# Designing a minibinder for a Nocardia YwqK family antitoxin

Target, a toxin-antitoxin system YwqK family antitoxin from Nocardia: MKRIDLAVDAVSYADDQRLEHDGEPFTGEVVEQVGGQLVSQQFYVDGIAHGPEREWWADGGRKAEGEMRHGMPVGVHRFWHRNGQLAEEREFDDAGRMIRRRKWDENGDPVEIAAGRRARRGI

Starting binder: MKKKKISKKDLKKIEKLVDNIFDYFSSENDDIDTFFAGKELKQLRRVLRNFDDKNVKKILSAVEEFNDSERDEEILEEAIKKASKILDKML

Predicted starting complex, target first:
């Protein structure tokens, strides 16, 4: 499997949003490091996100995890606060539609998801 | 790592990415979707890193502030507004 590291490699994006390396759609692993610390990891097939996605804070703590399939998020995507507490979960169906979202503050207490359009109507 | 000199064609591509991110600020949507906006911003950051231009570096600095945040909607909005303002002056 090919691997590119954005510290030393460049990428571009085609008009259809495919990730390209050396003028062609990339298949393989894309990583990013800050000061030798891995902070981002993604996988691509023919320039389209496919497989695990991971992010870390600069201190190495987990920041985000999830899975992409054919350019769409699938399953549960998780995000963590810097202190290591779970901050958000988003669950996606096989069509990439969000079917559930939950949030927590830095103390692990649930956070209310905004009511949305009702608030805009000036309640 | 050898960086490119930015062209007008490059600026138009960057403008397209910034415009895509602005779509998540729709007035019909009370929440900015930082999940999908964040993915577009990651793409923008990767593109911006290819150029050695002082205004592009200012845009990149603003994008990095969001990347260092805990997906803060206010930081995202300020970063993309700053990017748009700088791009307007360059184009």
């Amino acid at each position: 499997m090919k691997r590119i590291d954005l510290a030393v490699d460049a990428v571009s994006y085609a008009d259809d949003q495919r990730l390209e390396h050396d003028g062609e759609p990339f298949t393989g692993e894309v990583v990013e490091q800050v000061g030798g610390q891995l902070v981002s990891q993604q996988f691509y097939v023919d320039g389209i996100a496919h497989g695990p996605e991971r992010e870390w804070w600069a201190d190495g703590g987990r920041k985000a995890e999830g899975e992409m399939r054919h350019g769409m998020p699938v399953g549960v995507h998780r995000f963590w606060h810097r202190n290591g507490q779970l901050a958000e979960e988003r669950e996606f169906d096989d069509a990439g539609r969000m079917i559930r979202r939950r949030k927590w503050d830095e103390n692990g207490d649930p956070v209310e998801i905004a009511a949305g359009r009702r608030a805009r109507r000036g309640i | 790592m050898k960086k490119k000199k930015i062209s007008k064609k490059d600026l138009k591509k960057i403008e397209k990415l910034v415009d895509n991110i602005f779509d998540y600020f729709s007035s019909e949507n009370d929440d900015i979707d930082t999940f999908f906006a964040g993915k577009e911003l990651k793409q923008l950051r990767r593109v911006l890193r290819n150029f050695d231009d002082k205004n592009v570096k200012k845009i990149l600095s603003a994008v990095e502030e969001f990347n260092d945040s805990e997906r803060d909607e206010e930081i995202l909005e300020e970063a993309i507004k700053k990017a748009s303002k700088i791009l307007d002056k360059m184009l």

All structures and binding outcomes here are computed, not measured.

## Trial 1

How do the binder mutations p.Lys5Phe + p.Gln43Glu + p.Asp68Ser look for binding?

Prediction: Very poor; binding deteriorates sharply. In the starting design, Gln43 rests against target Tyr13 and hydrogen-bonds to Gln17, Asp68's backbone bonds to target Arg82, and Lys5 has no lasting contact. The variant cannot be placed reliably, so the cause is unclear.

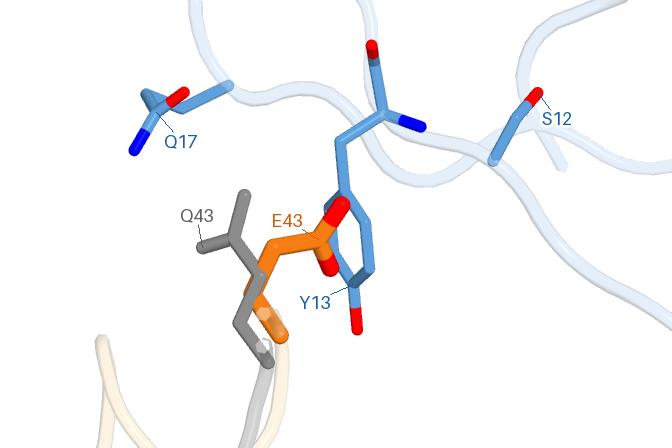
Binder p.Gln43Glu overlaid on the earlier pose near target Ser12, Tyr13 and Gln17, with the old side chain gray, the new one orange and target residues blue. Dashes in these pictures mark polar contacts in a single prediction; the discussion ignores those that don't recur across predictions.

## Trial 2

Which way does p.Asp33Ile + p.Asp68Glu + p.Ser69Tyr shift predicted affinity?

Prediction: Steeply downward, again without a dependable pose. Isoleucine cannot keep Asp33's salt bridge to target Arg90. Tyrosine adds bulk where Ser69 only grazes target Trp57 and Lys63, next to the lengthened residue 68. Lost charge pairing or crowding could be responsible.

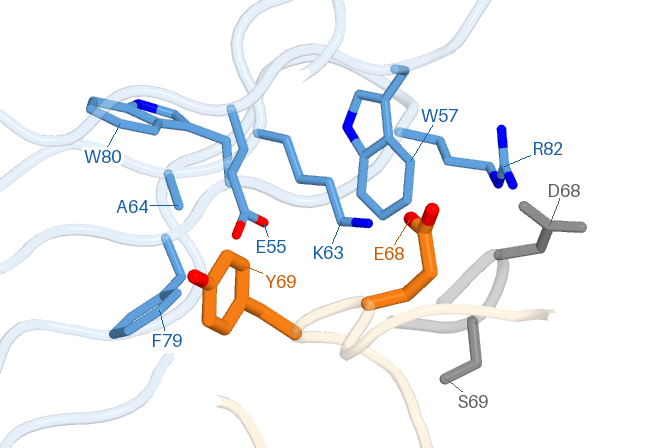
Binder p.Ser69Tyr and p.Asp68Glu overlaid on the earlier pose near target Trp57, Lys63 and Arg82.

## Trial 3

Rate p.Ser27Ala + p.Phe35Tyr + p.Asn67His: helps, hurts, or neutral?

Prediction: Hurts. Tyr35 lies against the same target residues as Phe35 (Pro73, His77, Arg90 and Phe92), His67 keeps the backbone bond to target Lys63, and residue 27 stays off the interface. These contacts do not explain the decline.

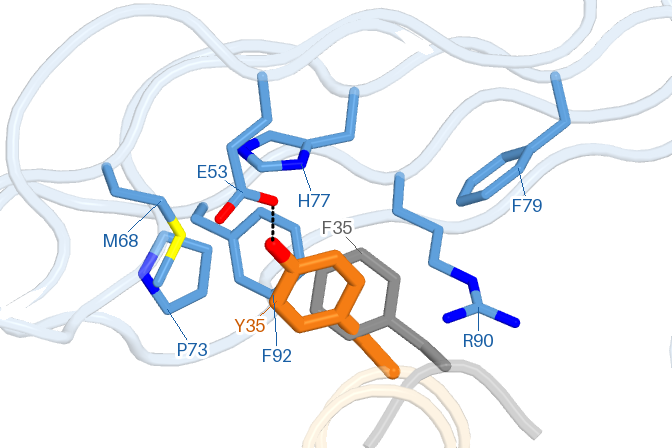
Binder p.Phe35Tyr among target Pro73, His77, Arg90 and Phe92.

## Trial 4

In your view, is p.Asp30Glu + p.Gln43Lys a gain or a loss for binding?

Prediction: Seemingly a gain, and this becomes the running best. Asp30 touches target Gly116, whereas the longer Glu30 reaches Arg118 and hydrogen-bonds to its backbone. Lys43 stays against target Tyr13 but gives up the bond to Gln17. Elsewhere, binder Arg71 gains a salt bridge to target Glu88, and binder Arg46 stops packing against Tyr13. Either mutation could account for the improvement.

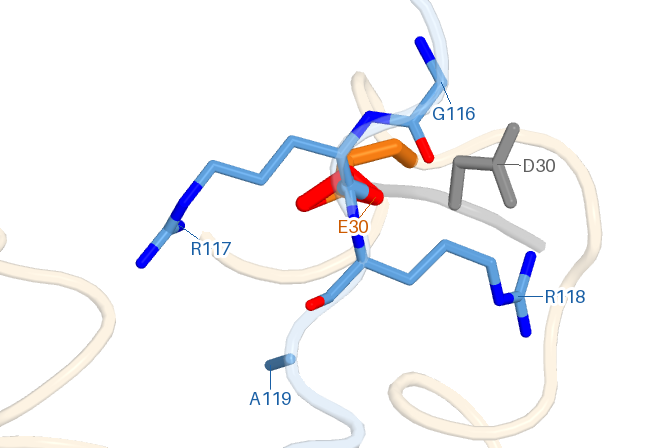
Binder p.Asp30Glu near target Gly116 and Arg118, with the old binder overlaid on the new pose.

## Trial 5

Is p.Met1Leu + p.Phe25Met + p.Ser26Ala likely to strengthen binding?

Prediction: Yes, likely, and all three mutations join the running best. Met1 only brushes target Ala7, while Leu1 forms a backbone-to-backbone hydrogen bond with it and settles against Val8, Asp9 and Ala10. Met25 and Ala26 make no lasting target contact. A better-seated N-terminus is a plausible explanation, though effects on the binder's own fold remain possible.

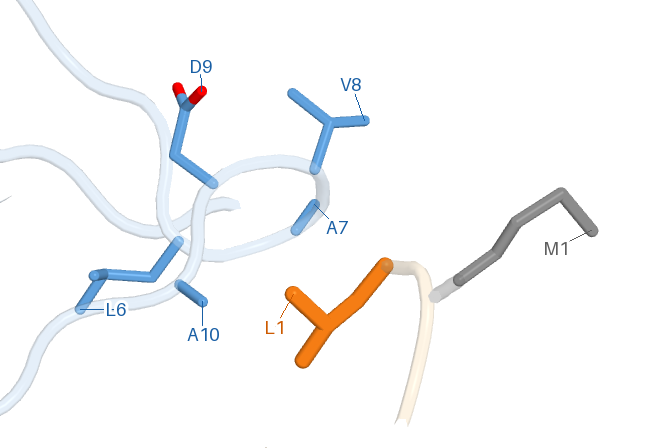
Binder p.Met1Leu beside target residues Leu6 to Ala10.

## Trial 6

Does p.Ser27Ala + p.Lys39Arg strengthen the binder's modelled hold on the target?

Prediction: No, binding stays roughly where it is. Arg39 reproduces the lysine's salt bridge to target Glu53 and its packing against Met68, as another long, positive side chain might. Binder Lys42 loses its hydrogen bond to target Ser40, and residue 27 remains out of contact. The running best stands.

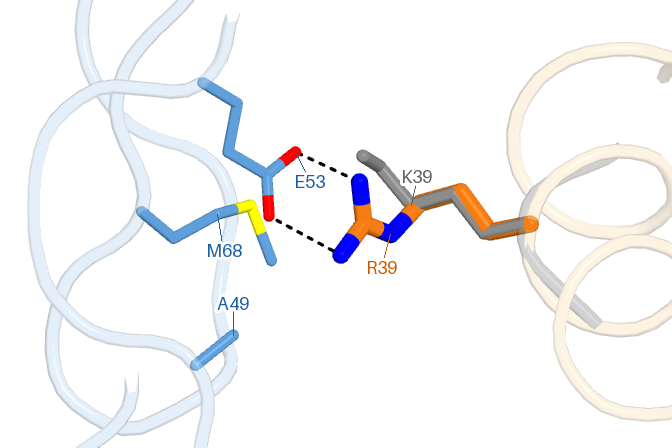
Binder p.Lys39Arg near target Glu53 and Met68.

## Trial 7

How does p.Phe36Trp + p.Lys39Arg look for binding?

Prediction: Unremarkable, with binding about unchanged. Phe36 touches target Pro73 and Phe92, but Trp36 touches only Pro73, so the larger ring appears to be tolerated without adding anything. Arg39 behaves as before, and Lys42 again lets go of target Ser40.

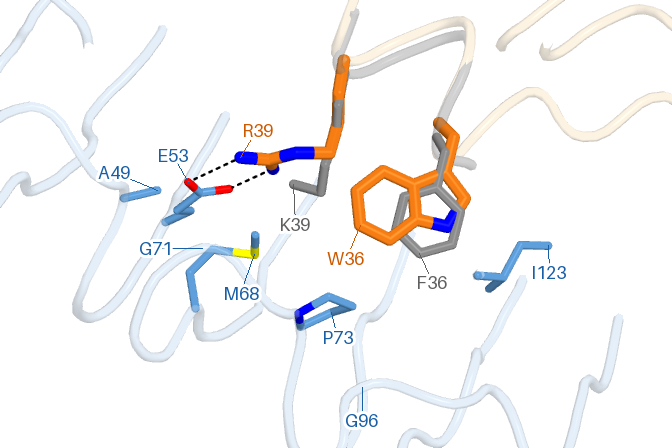
Binder p.Phe36Trp and p.Lys39Arg near target Glu53, Met68 and Pro73.

## Trial 8

Which way does p.Asn20Ile + p.Lys39Arg + p.Asp53Asn shift predicted affinity?

Prediction: Neither direction, to any real degree. Residue 20 only skims target Gln17 in both forms, and binder residue 53 makes no lasting contact. Arg39 keeps its target partners, Glu53 and Met68. The Lys42 bond to target Ser40 disappears once more, suggesting that it is dispensable.

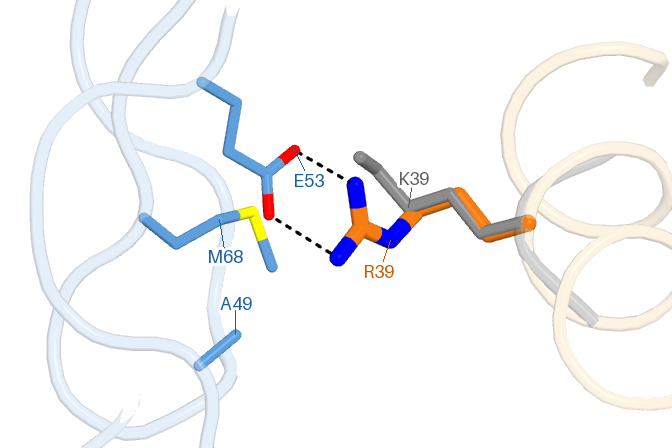
Binder p.Lys39Arg with target Ala49, Glu53 and Met68.

## Trial 9

Rate p.Leu1Met + p.Phe35Tyr: helps, hurts, or neutral?

Prediction: Hurts badly, and the pose shifts. Restoring Met1 forfeits the backbone bond to target Ala7 and the contact with Asp9. Tyr35 keeps all of Phe35's neighbours, which in the running best include target Phe79, and adds a hydrogen bond to His77. That extra bond does not rescue the pair, whose separate effects are unknown.

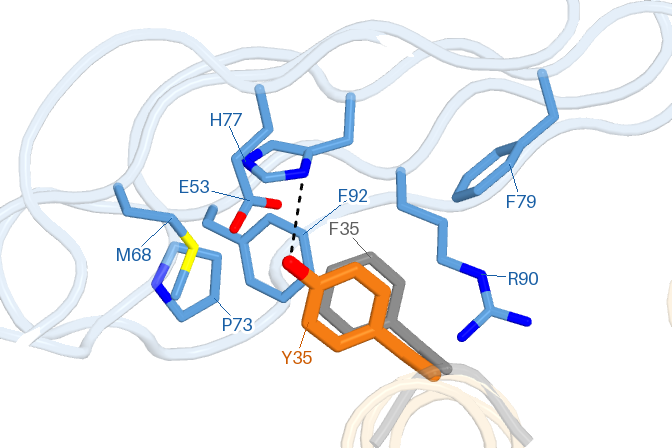
Binder p.Phe35Tyr near target His77, Phe79 and Phe92.

## Trial 10

Would you call p.Ser27Ala + p.Lys81Glu a gain or a loss for binding?

Prediction: Seemingly neither; a wash. Neither position holds a contact with the target before or after, which may be why even the charge reversal at binder position 81 makes little difference.

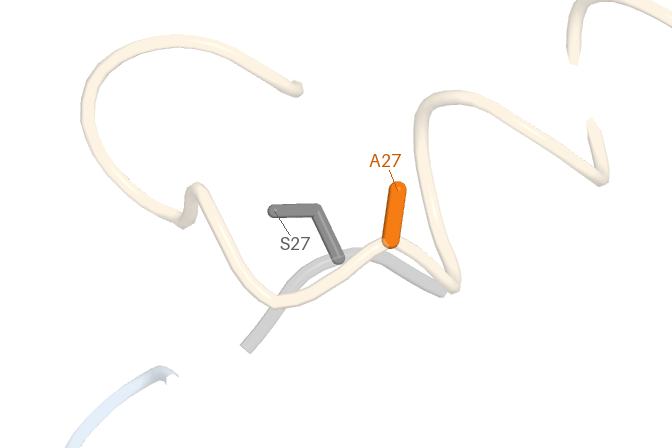
Binder p.Ser27Ala, with no target residue close enough to draw.

## Trial 11

Is p.Phe35Gln + p.Arg49Gln + p.Glu70Asp likely to strengthen binding?

Prediction: No, it probably weakens it greatly. Gln35 retains only target Pro73 and Phe92 among the ring's partners. Gln49 loses the arginine's salt bridge to target Glu32 and its bond to the Leu6 backbone. The shorter Asp70 keeps target Trp57 and His81 but no longer reaches Arg82.

The pose moves: binder Asp31 and Thr34 find new contacts, while Phe36 leaves its patch and Lys42 releases target Ser40. Weakening several anchors at once may explain the size of the drop.

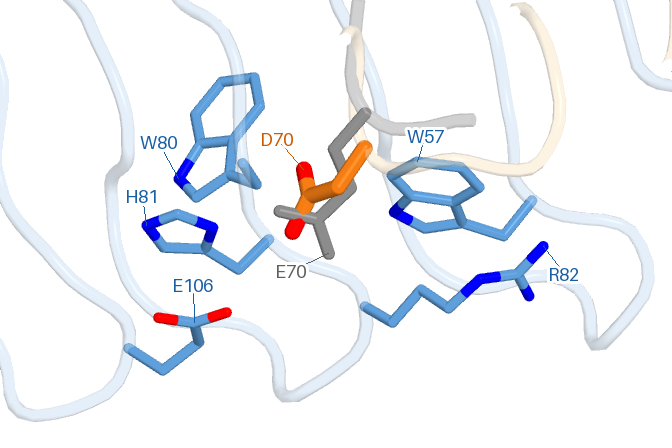
Binder p.Glu70Asp near target Trp57, His81 and Arg82.

## Trial 12

Does p.Arg46Gln + p.Glu74Arg strengthen the binder's modelled hold on the target?

Prediction: No, binding stays about the same. Gln46 preserves the arginine's hydrogen bonds to target Tyr13 and Gln42 and its contact with Leu6, while losing Tyr44 and Val11. Binder residue 74 is off the interface. Position 46 therefore seems able to do without a positive charge.

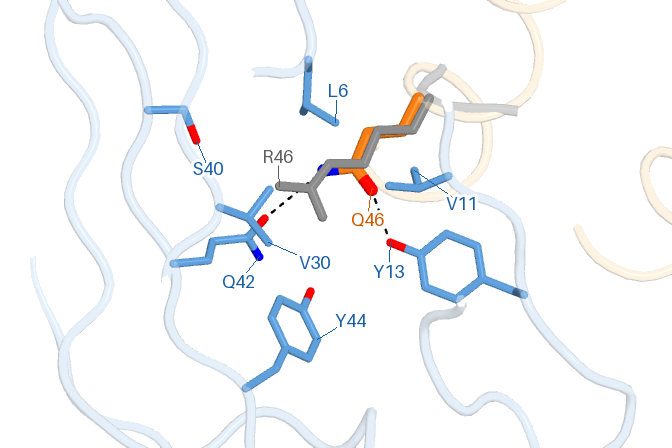
Binder p.Arg46Gln among target Leu6, Tyr13, Gln42 and Tyr44.

## Trial 13

How does p.Lys43Glu + p.Glu73Lys look for binding?

Prediction: Very poor; binding falls a long way. Glu43 still lies against target Tyr13, and binder residue 73 has no lasting contact. Yet the pose shifts, breaking Leu1's backbone bond to target Ala7 and Arg71's salt bridge to target Glu88. The target's Tyr13 region is rich in aspartates and might repel Glu43, though either charge reversal could contribute.

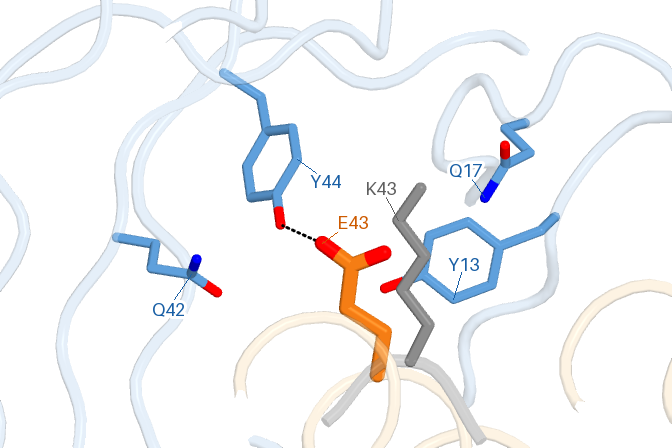
Binder p.Lys43Glu near target Tyr13 and Gln17.

## Trial 14

Which way does p.Arg46Met + p.Glu73Arg shift predicted affinity?

Prediction: Downward. Met46 keeps the packing against target Leu6 and Val11 but loses the hydrogen bonds to Tyr13, Gln42 and Tyr44. Since glutamine is tolerated here, polar bonding may be what matters. However, Arg71's bridge to target Glu88 again breaks as binder residue 73 turns positive, so Arg73 may contribute despite making no lasting target contact.

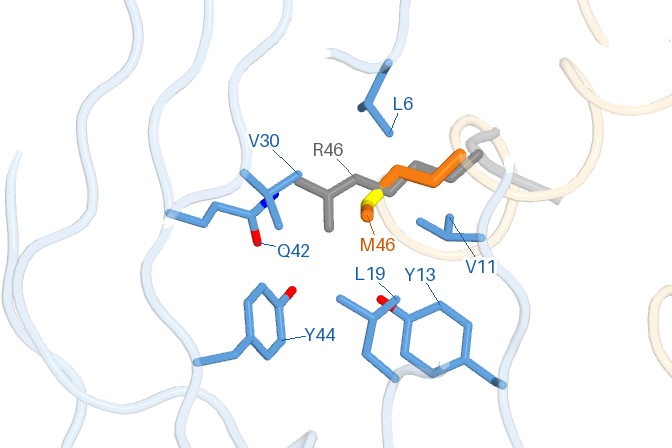
Binder p.Arg46Met near target Leu6, Val11, Tyr13, Gln42 and Tyr44.

## Trial 15

Rate p.Phe35Glu + p.Lys43Gln: helps, hurts, or neutral?

Prediction: Hurts. Glu35 forms a salt bridge with target Arg90 and still touches Phe92, but abandons Pro73, His77 and Phe79. Gln43 remains against target Tyr13. In the shifted pose, binder Phe36 loses its packing, and Lys42 replaces Lys39 as the partner of target Glu53. A new ion pair appears to be a poor substitute for the ring's broad contact.

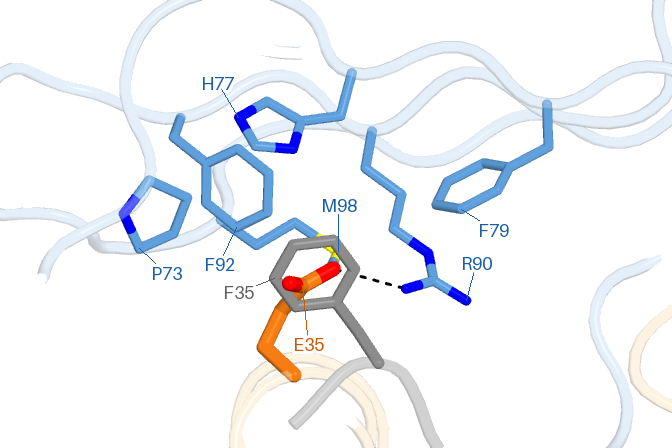
Binder p.Phe35Glu near target Pro73, Arg90 and Phe92.

## Trial 16

In your view, is p.Phe35Trp + p.Asn67His a gain or a loss for binding?

Prediction: Seemingly a loss. Trp35 keeps target Pro73, His77 and Arg90 but misses Phe79 and Phe92, and binder Arg71 loses its bridge to target Glu88. The larger ring may fit less well. His67 preserves the backbone bond to target Lys63, but it also features in trial 3 and cannot be ruled out.

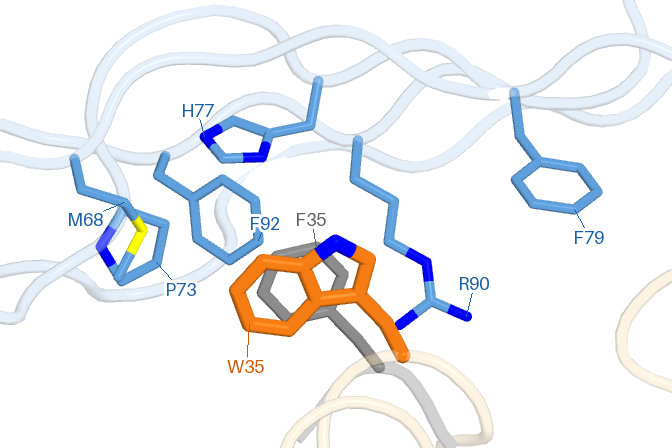
Binder p.Phe35Trp among target Pro73, His77, Phe79, Arg90 and Phe92.

## Trial 17

Is p.Asp31Phe + p.Lys43Glu + p.Glu70Pro likely to strengthen binding?

Prediction: No, it probably weakens it severely, and no reliable pose emerges. Phenylalanine adds bulk where Asp31 just grazes target Ala114, and Glu43 again brings negative charge to the position beside target Tyr13. Proline cannot make Glu70's side-chain hydrogen bonds, endangering its hold on target His81 and Arg82. Any of these could matter.

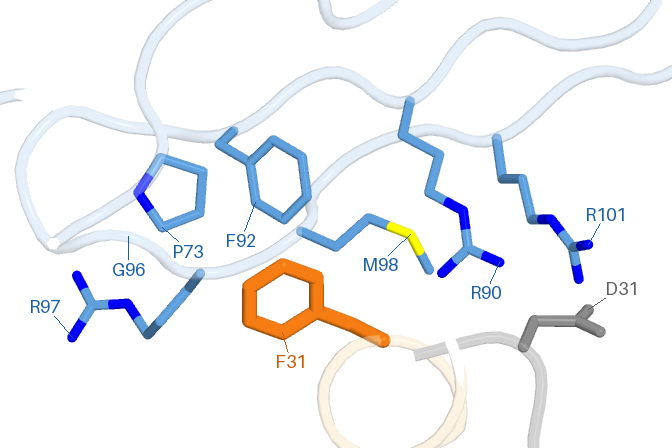
Binder p.Asp31Phe overlaid on the earlier pose near target Arg90, Phe92 and Met98.

## The best design and what the predictions favor

The best design comes from trial 5 and carries p.Met1Leu + p.Phe25Met + p.Ser26Ala + p.Asp30Glu + p.Gln43Lys. It is predicted to bind far better than the start, with a confidently modelled interface, although Glu30's bond to target Arg118 is not among its steady contacts.

Final binder: LKKKKISKKDLKKIEKLVDNIFDYMASENEDIDTFFAGKELKKLRRVLRNFDDKNVKKILSAVEEFNDSERDEEILEEAIKKASKILDKML

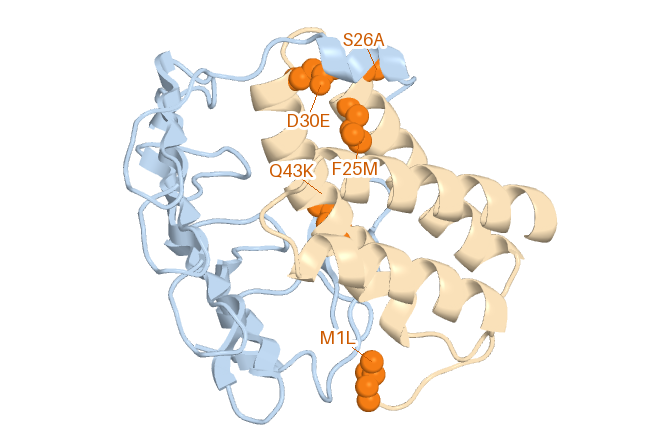
The whole final complex, with the target pale blue, the binder pale orange and side chains that differ from the start as orange spheres.

The binder's second helix carries most of the modelled interface. The predictions favor phenylalanine at 35, against target Pro73, His77, Phe79, Arg90 and Phe92, with phenylalanine or tryptophan beside it at 36. Positive side chains at 39 (lysine or arginine), 42, 45 and 49 meet target Glu53, Glu55 and Glu32. Lysine suits 43, against target Tyr13, and 46 appears to need a hydrogen-bonding residue such as arginine or glutamine.

Beyond that helix, the predictions favor keeping Leu1 along target Ala7 to Ala10, Glu70 against target Trp57, His81 and Arg82, and Arg71 paired with target Glu88.

They argue against replacing Phe35, placing glutamate at 43 or methionine at 46, shortening Glu70 or swapping it for proline, and making binder residue 73 positive. Each warning rests on combined mutations, so it marks a likely risk whose individual cost is unknown.